# Substitutions in an antibody Fv against an Alloprevotella DUF4369 protein

The target was a DUF4369 domain-containing protein from Alloprevotella.

Target sequence: MRVFTTLLLLLISHSINAQQPFKGKFYSKSNHITLVLDLYESSIEVPGYSFLGKMNGYMKGNSSGDLYGVWLIVTHKVQANKATLRFVNDIGADTQEVEFTINSDGTYSYKAIGKNFIKKAIGRRLESIPALLKFELIGD

Starting Fv, numbered sequentially along each chain: VH: QVQLVQSGAEVKKPGASVKVSCKASGYTFTKHFLHWVRQAPGQGLEWMGYIFPDVGFTKYNEKFKGKATMTSDTSASTAYMELSSLRSDDTAVYYCARSLRGKIPNLYWGQGTTVTVSS VL: DIVMTQSPSTLSASVGDRVTITCKASQSIGSYLAWYQQKPGKAPKLLISDASSLQSGVPSRFSGSGSGTEFTLTISSLQPDDFATYFCQQAHSSPATFGQGTKLEIK

In silico complex, binder last:
């Protein structure tokens, strides 16, 4: 009579980000928006705004038609799989609070909190970008 | 229209501290970076740092870390810079200045505050 | 830190002269260079941003040129109001550093 020992495997169902899951270059393919982060130290130079010193990150589009202006991170708070970010516009006028959350599939959900002040340019008009975006890590 | 009005001249002894104010008007104070720049007598200009008043985000020139503390009172549209442990080489005119949007450096300047440190 | 070196330190000139002031950066700053004018007892006044962009209200006799590490400010025909100290500032990297200044004096 043979007794079979069942090995219990804990499935880690999440994509493996580095030990620092809120560090890297993130891309929203459907919106053509890039988000560059380091929420563990102020290591990010913002293109065209290096005189502001190193920051925790920025967000910009491929063009103004994707995202109008460059948005700079001025505060962050990481709690488990969620980062709360506050962006300021490089042109002036607006701030935006955002929740950036790691999903179980290793993608990241972006959610604008409150009114959505982040715009894209359509001709001579500014229109809100979607309040909900999806990002994928594409580099370091 | 954009105006930055600074507090008056100060005379201090070594070891004291001083707090310079910069009251803003003509723009949305909380939504623009505000810089501090100093000029020692007969000398050039030195950038000290900036504050983003909405959340009190600051960056300092390493030279002035521990010497200068930049704060703001958003309800009064006023920025402050405190200098601690004053020495005679802290004698200078201290300017607040606001950058124009984008990549344009400081366009709007306060009138300056003279701080004199002497025994 | 990026060191900005101006030349000359002092310049004597007469009304009507063409004046050129040079600013050299210790590393490339692209075109992220500003020029300021300062008169005694006054705050600096921004003349030129992005190496060559003239600010609104600045007389057209002022011009700026250069990129990378070497920049010039030119006053094509000096006027009495132009006797002042001039500073360059790089806006490329933190800390945003200034040149030591060029004092433009009446001859």
């Amino acid at each position: 009579m043979r007794v079979f020992t069942t090995l219990l495997l804990l499935l880690i169902s999440h994509s493996i980000n580095a030990q620092q899951p809120f560090k890297g270059k993130f891309y929203s393919k459907s919106n053509h928006i890039t988000l560059v982060l380091d929420l563990y130290e102020s290591s990010i130079e913002v293109p065209g705004y290096s005189f502001l010193g190193k920051m925790n990150g920025y967000m910009k589009g491929n063009s103004s038609g994707d995202l109008y202006g460059v948005w700079l991170i001025v505060t962050h708070k990481v709690q488990a799989n969620k980062a709360t970010l506050r962006f300021v516009n490089d042109i002036g006028a607006d701030t935006q609070e955002v929740e950036f959350t790691i999903n179980s599939d290793g993608t990241y959900s972006y959610k604008a909190i409150g009114k959505n002040f982040i715009k894209k340019a359509i001709g001579r008009r500014l229109e809100s970008i979607p309040a909900l975006l999806k990002f994928e890590l594409i580099g370091d | 229209q954009v105006q930055l009005v600074q507090s008056g001249a100060e005379v201090k002894k070594p070891g004291a501290s001083v707090k310079v104010s910069c009251k803003a008007s003509g723009y949305t104070f909380t939504k623009h970076f505000l810089h501090w720049v100093r000029q020692a007598p007969g000398q050039g200009l030195e950038w000290m740092g900036y504050i983003f008043p909405d959340v009190g985000f600051t960056k300092y020139n390493e030279k002035f870390k521990g010497k200068a503390t930049m704060t703001s009172d958003t309800s009064a549209s006023t920025a402050y810079m405190e200098l601690s442990s004053l020495r005679s080489d802290d004698t200078a005119v201290y300017y607040c200045a606001r950058s124009l949007r984008g990549k344009i450096p400081n366009l709007y300047w306060g009138q300056g505050t003279t701080v004199t440190v002497s025994s | 830190d990026i060191v900005m070196t101006q030349s000359p330190s002092t310049l004597s000139a007469s009304v009507g002269d063409r004046v050129t002031i040079t600013c050299k950066a210790s590393q490339s700053i692209g075109s992220y260079l500003a020029w300021y004018q300062q008169k005694p007892g006054k705050a600096p006044k921004l003349l030129i941003s992005d190496a060559s962009s003239l600010q609104s209200g600045v007389p057209s006799r002022f011009s700026g040129s250069g990129s990378g590490t070497e920049f010039t400010l030119t006053i094509s025909s000096l006027q009495p109001d132009d006797f002042a100290t001039y500073f360059c500032q790089q806006a490329h990297s933190s800390p945003a550093t200034f040149g030591q200044g060029t004092k433009l004096e009446i001859k």

All structures and outcomes described here were computed from predictions of the binding interface, and none was measured.

## Trial 1: heavy F33Y

Heavy Phe33 in CDR-H1 rested against target Leu52 and Leu72, and F33Y added a hydroxyl to its ring. The variant underperformed the starting design in silico, so that design remained the template. No reliable binding mode emerged, possibly because a polar group suited the two leucines poorly.

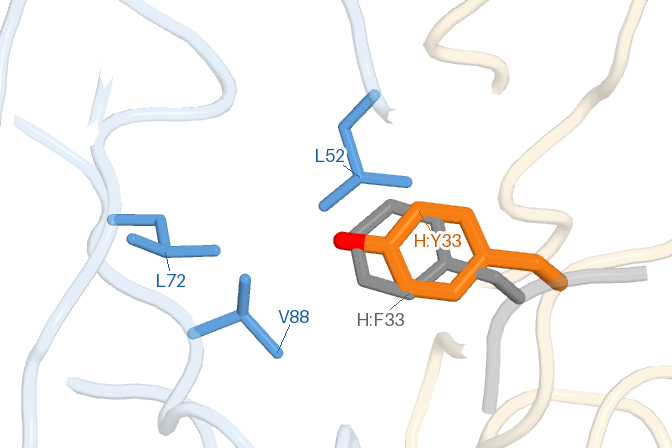
Heavy F33Y with target Leu52, Leu72 and Val88, showing the old side chain in gray, the new in orange and target residues in blue. Here and below, any dashes link polar atoms that lie close in one sampled model; the discussion ignores those that don't recur across predictions.

## Trial 2: light A91G

Light A91G removed a CDR-L3 methyl group from a residue that grazed target Phe51. Predicted affinity fell. Glycine kept the same marginal contact, so the contacts did not explain the loss.

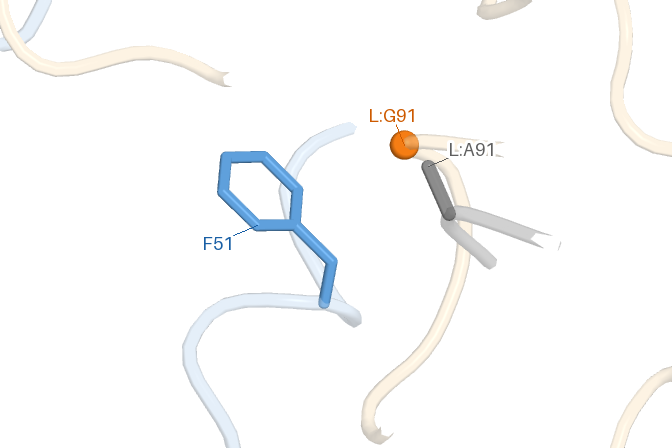
Light A91G beside target Phe51.

## Trial 3: heavy F33N

Heavy F33N exchanged the ring lying against target Leu52 and Leu72 for a small amide. It came out far behind in the prediction and could not be placed with confidence. Together with the tyrosine result, this suggested a need for a wholly nonpolar side chain.

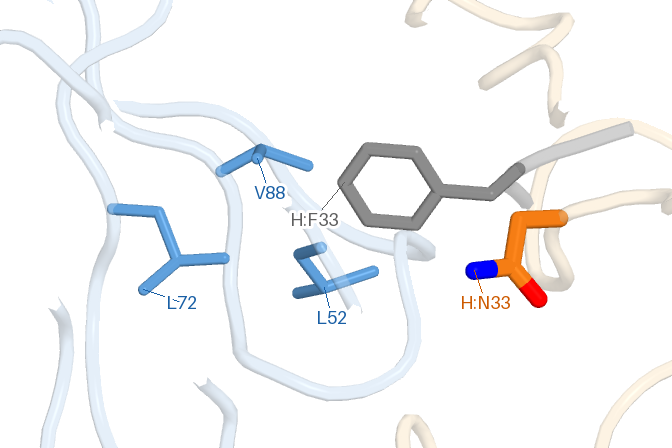
Heavy F33N with target Leu52, Leu72 and Val88.

## Trial 4: heavy F57E

In CDR-H2, heavy Phe57 covered target Met55 and Val74. F57E was computed to be strongly unfavorable, and the binding geometry became uncertain. Burying a carboxylate against those hydrophobic residues would probably have been costly.

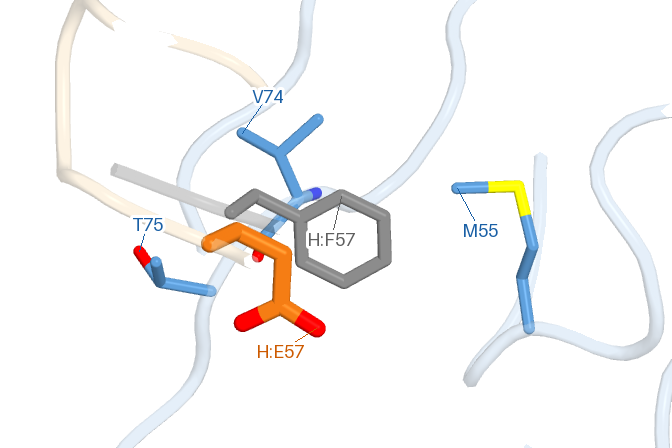
Heavy F57E with target Met55, Val74 and Thr75.

## Trial 5: heavy D54L, F57N and G102D, light H92W

Heavy D54L removed the salt-bridge partner of target Arg86, and heavy F57N removed the ring over target Met55 and Val74. Heavy G102D altered a CDR-H3 glycine that skimmed target Tyr49, Phe51 and Asp90, while light H92W replaced a histidine sharing a backbone hydrogen bond with target Phe51.

Predicted affinity dropped sharply, with no dependable model of the complex. The lost charge pair and aromatic packing were plausible causes, although no single substitution could be blamed.

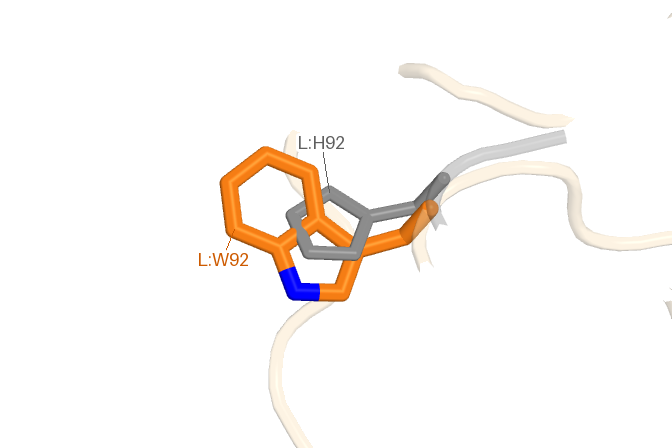
Light H92W, with the variant laid onto the template's pose and no target residue close enough to draw.

## Trial 6: heavy V55Q, light S94W

Heavy V55Q changed a valine touching target Val74, Thr75 and Arg86. Light S94W changed a serine whose backbone hydrogen-bonded to that of target Ser50. The pair came out about level in the prediction and was not kept.

The glutamine retained target Thr75 and Arg86 but lost Val74. The tryptophan traded the hydrogen bond for packing along target Phe51, Leu52 and Gly53, while light His92 gained a backbone hydrogen bond to target Ser50. Gains and losses may have cancelled.

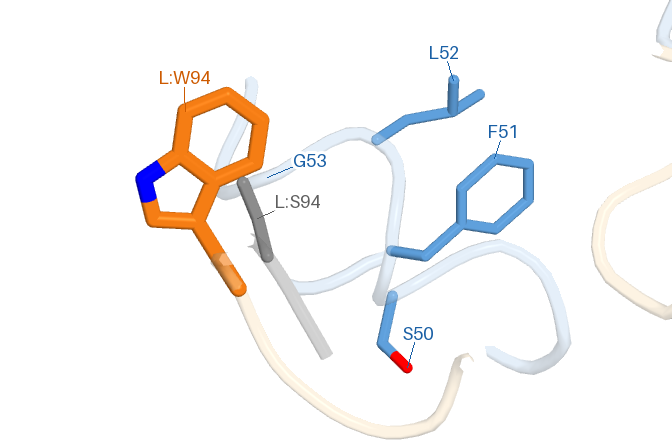
Light S94W with target Ser50, Phe51, Leu52 and Gly53.

## Trial 7: heavy D54E

Heavy D54E lengthened the CDR-H2 acid paired with target Arg86 by one methylene. The variant outperformed the template in silico and replaced it. Glutamate preserved the salt bridge and added both a hydrogen bond and packing with target Thr95. Its extra reach apparently let one side chain engage both strand residues.

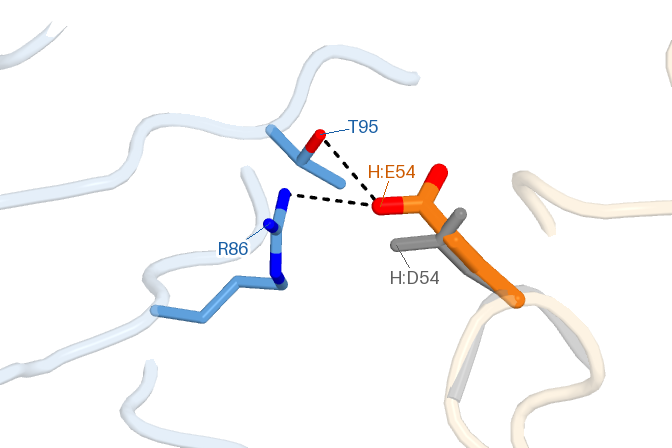
Heavy D54E with target Arg86 and Thr95.

## Trial 8: heavy F33Y, K59L, R101F and P105I

Heavy F33Y revisited the contact with target Leu52 and Leu72, and heavy K59L removed a lysine hydrogen-bonded to the backbone of target Lys54. In heavy CDR-H3, R101F replaced an arginine brushing target Tyr49, Asp90 and Ile91, and P105I replaced a proline lying against target Phe51.

The combination underperformed by a wide margin in silico and gave no trustworthy pose. Heavy F33Y had been unfavorable alone and probably contributed, but the other effects could not be separated.

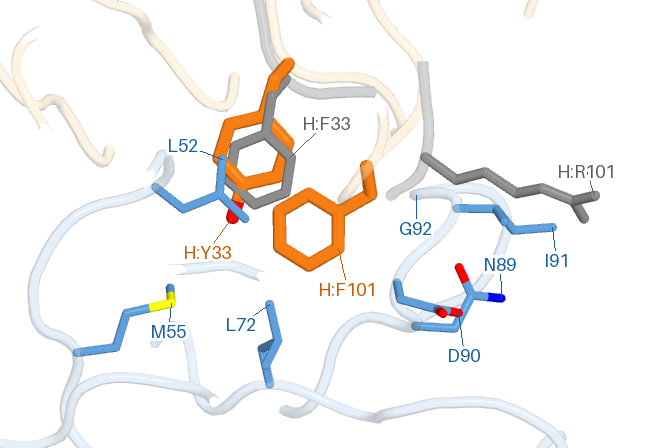
Heavy R101F and F33Y with target residues including Leu52, Leu72, Asp90 and Ile91.

## Trial 9: heavy P105V

Heavy P105V put valine in place of the proline against target Phe51. This was computed to be unfavorable. Valine made no lasting target contact, light Ala91 lost its packing with target Phe51, and heavy Phe33 lost target Leu72. Heavy Ile104 and the light His92 backbone engaged target Phe51 instead, suggesting a rearrangement that did not repay the losses.

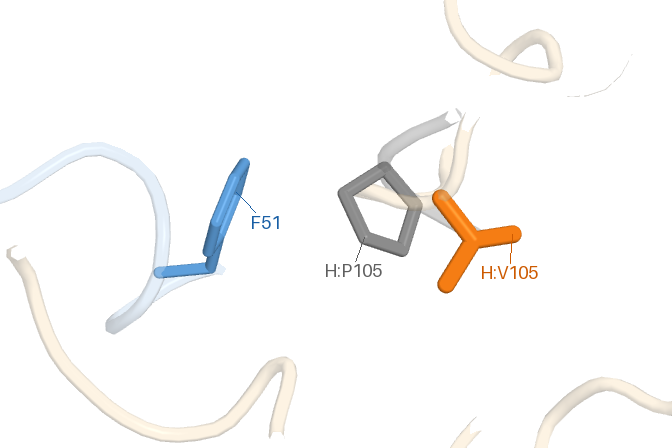
Heavy P105V near target Phe51.

## Trial 10: heavy K59D

Heavy K59D reversed the charge of the CDR-H2 residue bonded to the backbone of target Lys54. Predicted affinity fell steeply, and the complex could not be modelled reliably. Aspartate is shorter and cannot donate a side-chain hydrogen bond as lysine does, which may explain the result.

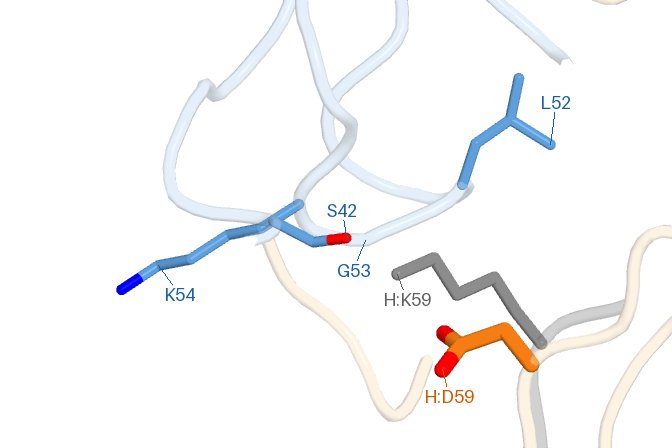
Heavy K59D with target Ser42, Leu52, Gly53 and Lys54.

## Trial 11: heavy S99R, light A91W

Heavy S99R enlarged a CDR-H3 serine with no consistent target contact, and light A91W enlarged the alanine against target Phe51. The pair came out ahead in the prediction, and both were carried forward.

Both new side chains met target Phe51, while heavy His35 and Pro105 lost contact with it. Heavy Lys103 reached target Gly48 and Tyr49, and light His92 regained its backbone hydrogen bond with target Phe51. The larger residues probably enclosed that ring better, though their separate contributions were unknown.

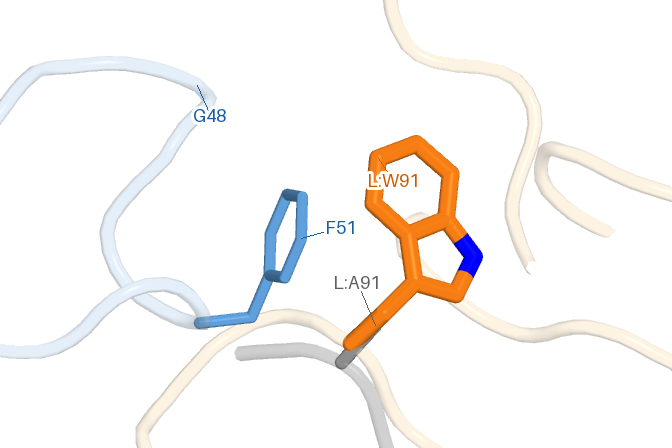
Light A91W with target Gly48 and Phe51.

## Trial 12: heavy I104G, light Q55E, H92Y and S93R

Heavy I104G and light Q55E, the latter in CDR-L2, changed residues lacking stable target contacts. Light H92Y altered the backbone partner of target Phe51, and light S93R replaced a serine that only grazed target Ser50 and Phe51. Predicted affinity rose, and all four entered the template.

Light Arg93 formed a salt bridge with target Glu45, and light Tyr92 kept the backbone bond. Heavy Gly104 just reached target Phe51, light Glu55 remained unengaged, and heavy Lys103 lost target Gly48 and Tyr49. The new charge pair was the likeliest explanation, but it was never tested alone.

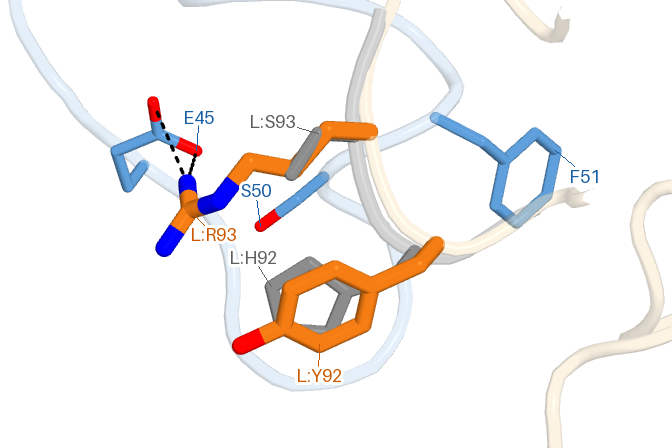
Light H92Y and S93R with target Glu45, Ser50 and Phe51.

## Trial 13: heavy K31R, Y50R, G102Q and G104L

Heavy K31R changed a lysine that touched target Ala93 and hydrogen-bonded to target Thr95. Heavy Y50R replaced a tyrosine that lay against target Leu52 and bonded to its backbone. Heavy G102Q added bulk near target Tyr49, Asp90 and Ile91, as heavy G104L did near target Phe51.

The set was computed to be highly unfavorable, leaving the pose unresolved. Losing the tyrosine or crowding CDR-H3 could each have contributed.

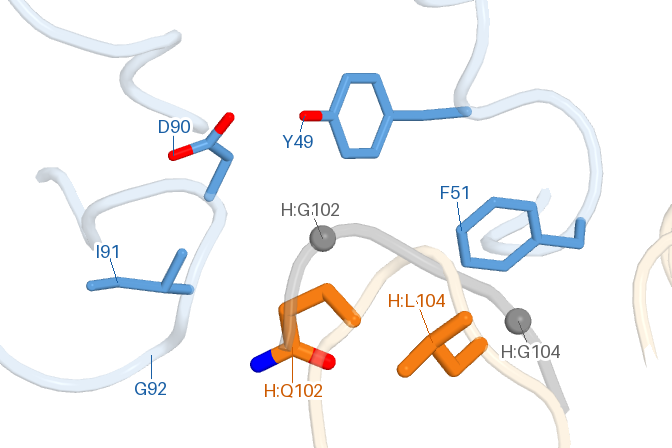
Heavy G102Q and G104L with target Tyr49, Phe51, Asp90, Ile91 and Gly92.

## Trial 14: heavy P105V

Heavy P105V was tried on the current template, where the proline had no persistent target contact. It outperformed that template in silico and was kept. Valine made no lasting contact either, so the contacts did not explain the gain. Unlike in trial 9, there was no proline packing with target Phe51 to lose, which may have let a benefit to loop conformation show.

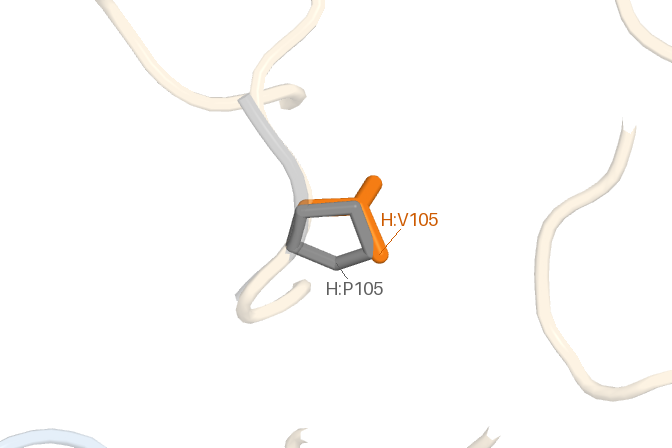
Heavy P105V, with no target residue near enough to draw.

## The final design and what the target wanted

The trial 14 variant was the best overall and came out far ahead of the start in the prediction, with a confidently modelled interface. It carried heavy D54E, S99R, I104G and P105V, and light Q55E, A91W, H92Y and S93R.

Final sequence: VH: QVQLVQSGAEVKKPGASVKVSCKASGYTFTKHFLHWVRQAPGQGLEWMGYIFPEVGFTKYNEKFKGKATMTSDTSASTAYMELSSLRSDDTAVYYCARRLRGKGVNLYWGQGTTVTVSS VL: DIVMTQSPSTLSASVGDRVTITCKASQSIGSYLAWYQQKPGKAPKLLISDASSLESGVPSRFSGSGSGTEFTLTISSLQPDDFATYFCQQWYRSPATFGQGTKLEIK

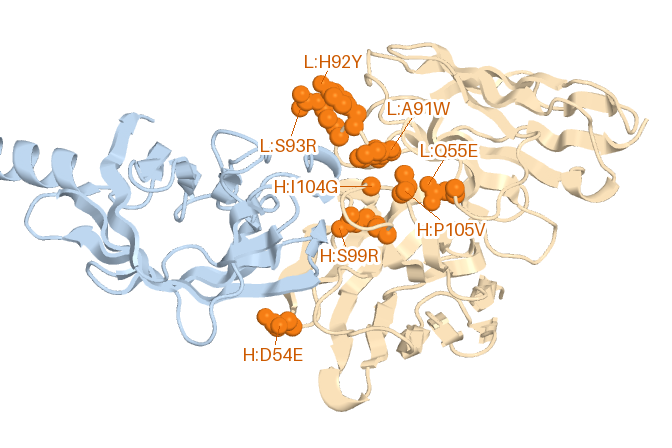
The final complex, with the target in pale blue, the binder in pale orange and substituted side chains as orange spheres.

The predictions favored an aromatic core, with heavy Phe33, Tyr50, Phe52 and Phe57 covering target Leu52, Met55, Leu72, Val74 and Val88, and large side chains at light Trp91 and heavy Arg99 against target Phe51. Around it they favored long, complementary charges: in the final model heavy Glu54 paired with target Arg86, heavy Arg99 with target Asp90, and light Arg93 with target Glu45. Heavy Lys59 supplied a hydrogen bond to the target backbone.

They disfavored polar replacements for heavy Phe33 or Phe57, an acid at heavy 59 and glycine at light 91. Enlarging heavy Gly102 looked risky, but was tried only in combinations. At heavy 105, valine was favored only once the proline no longer contacted target Phe51.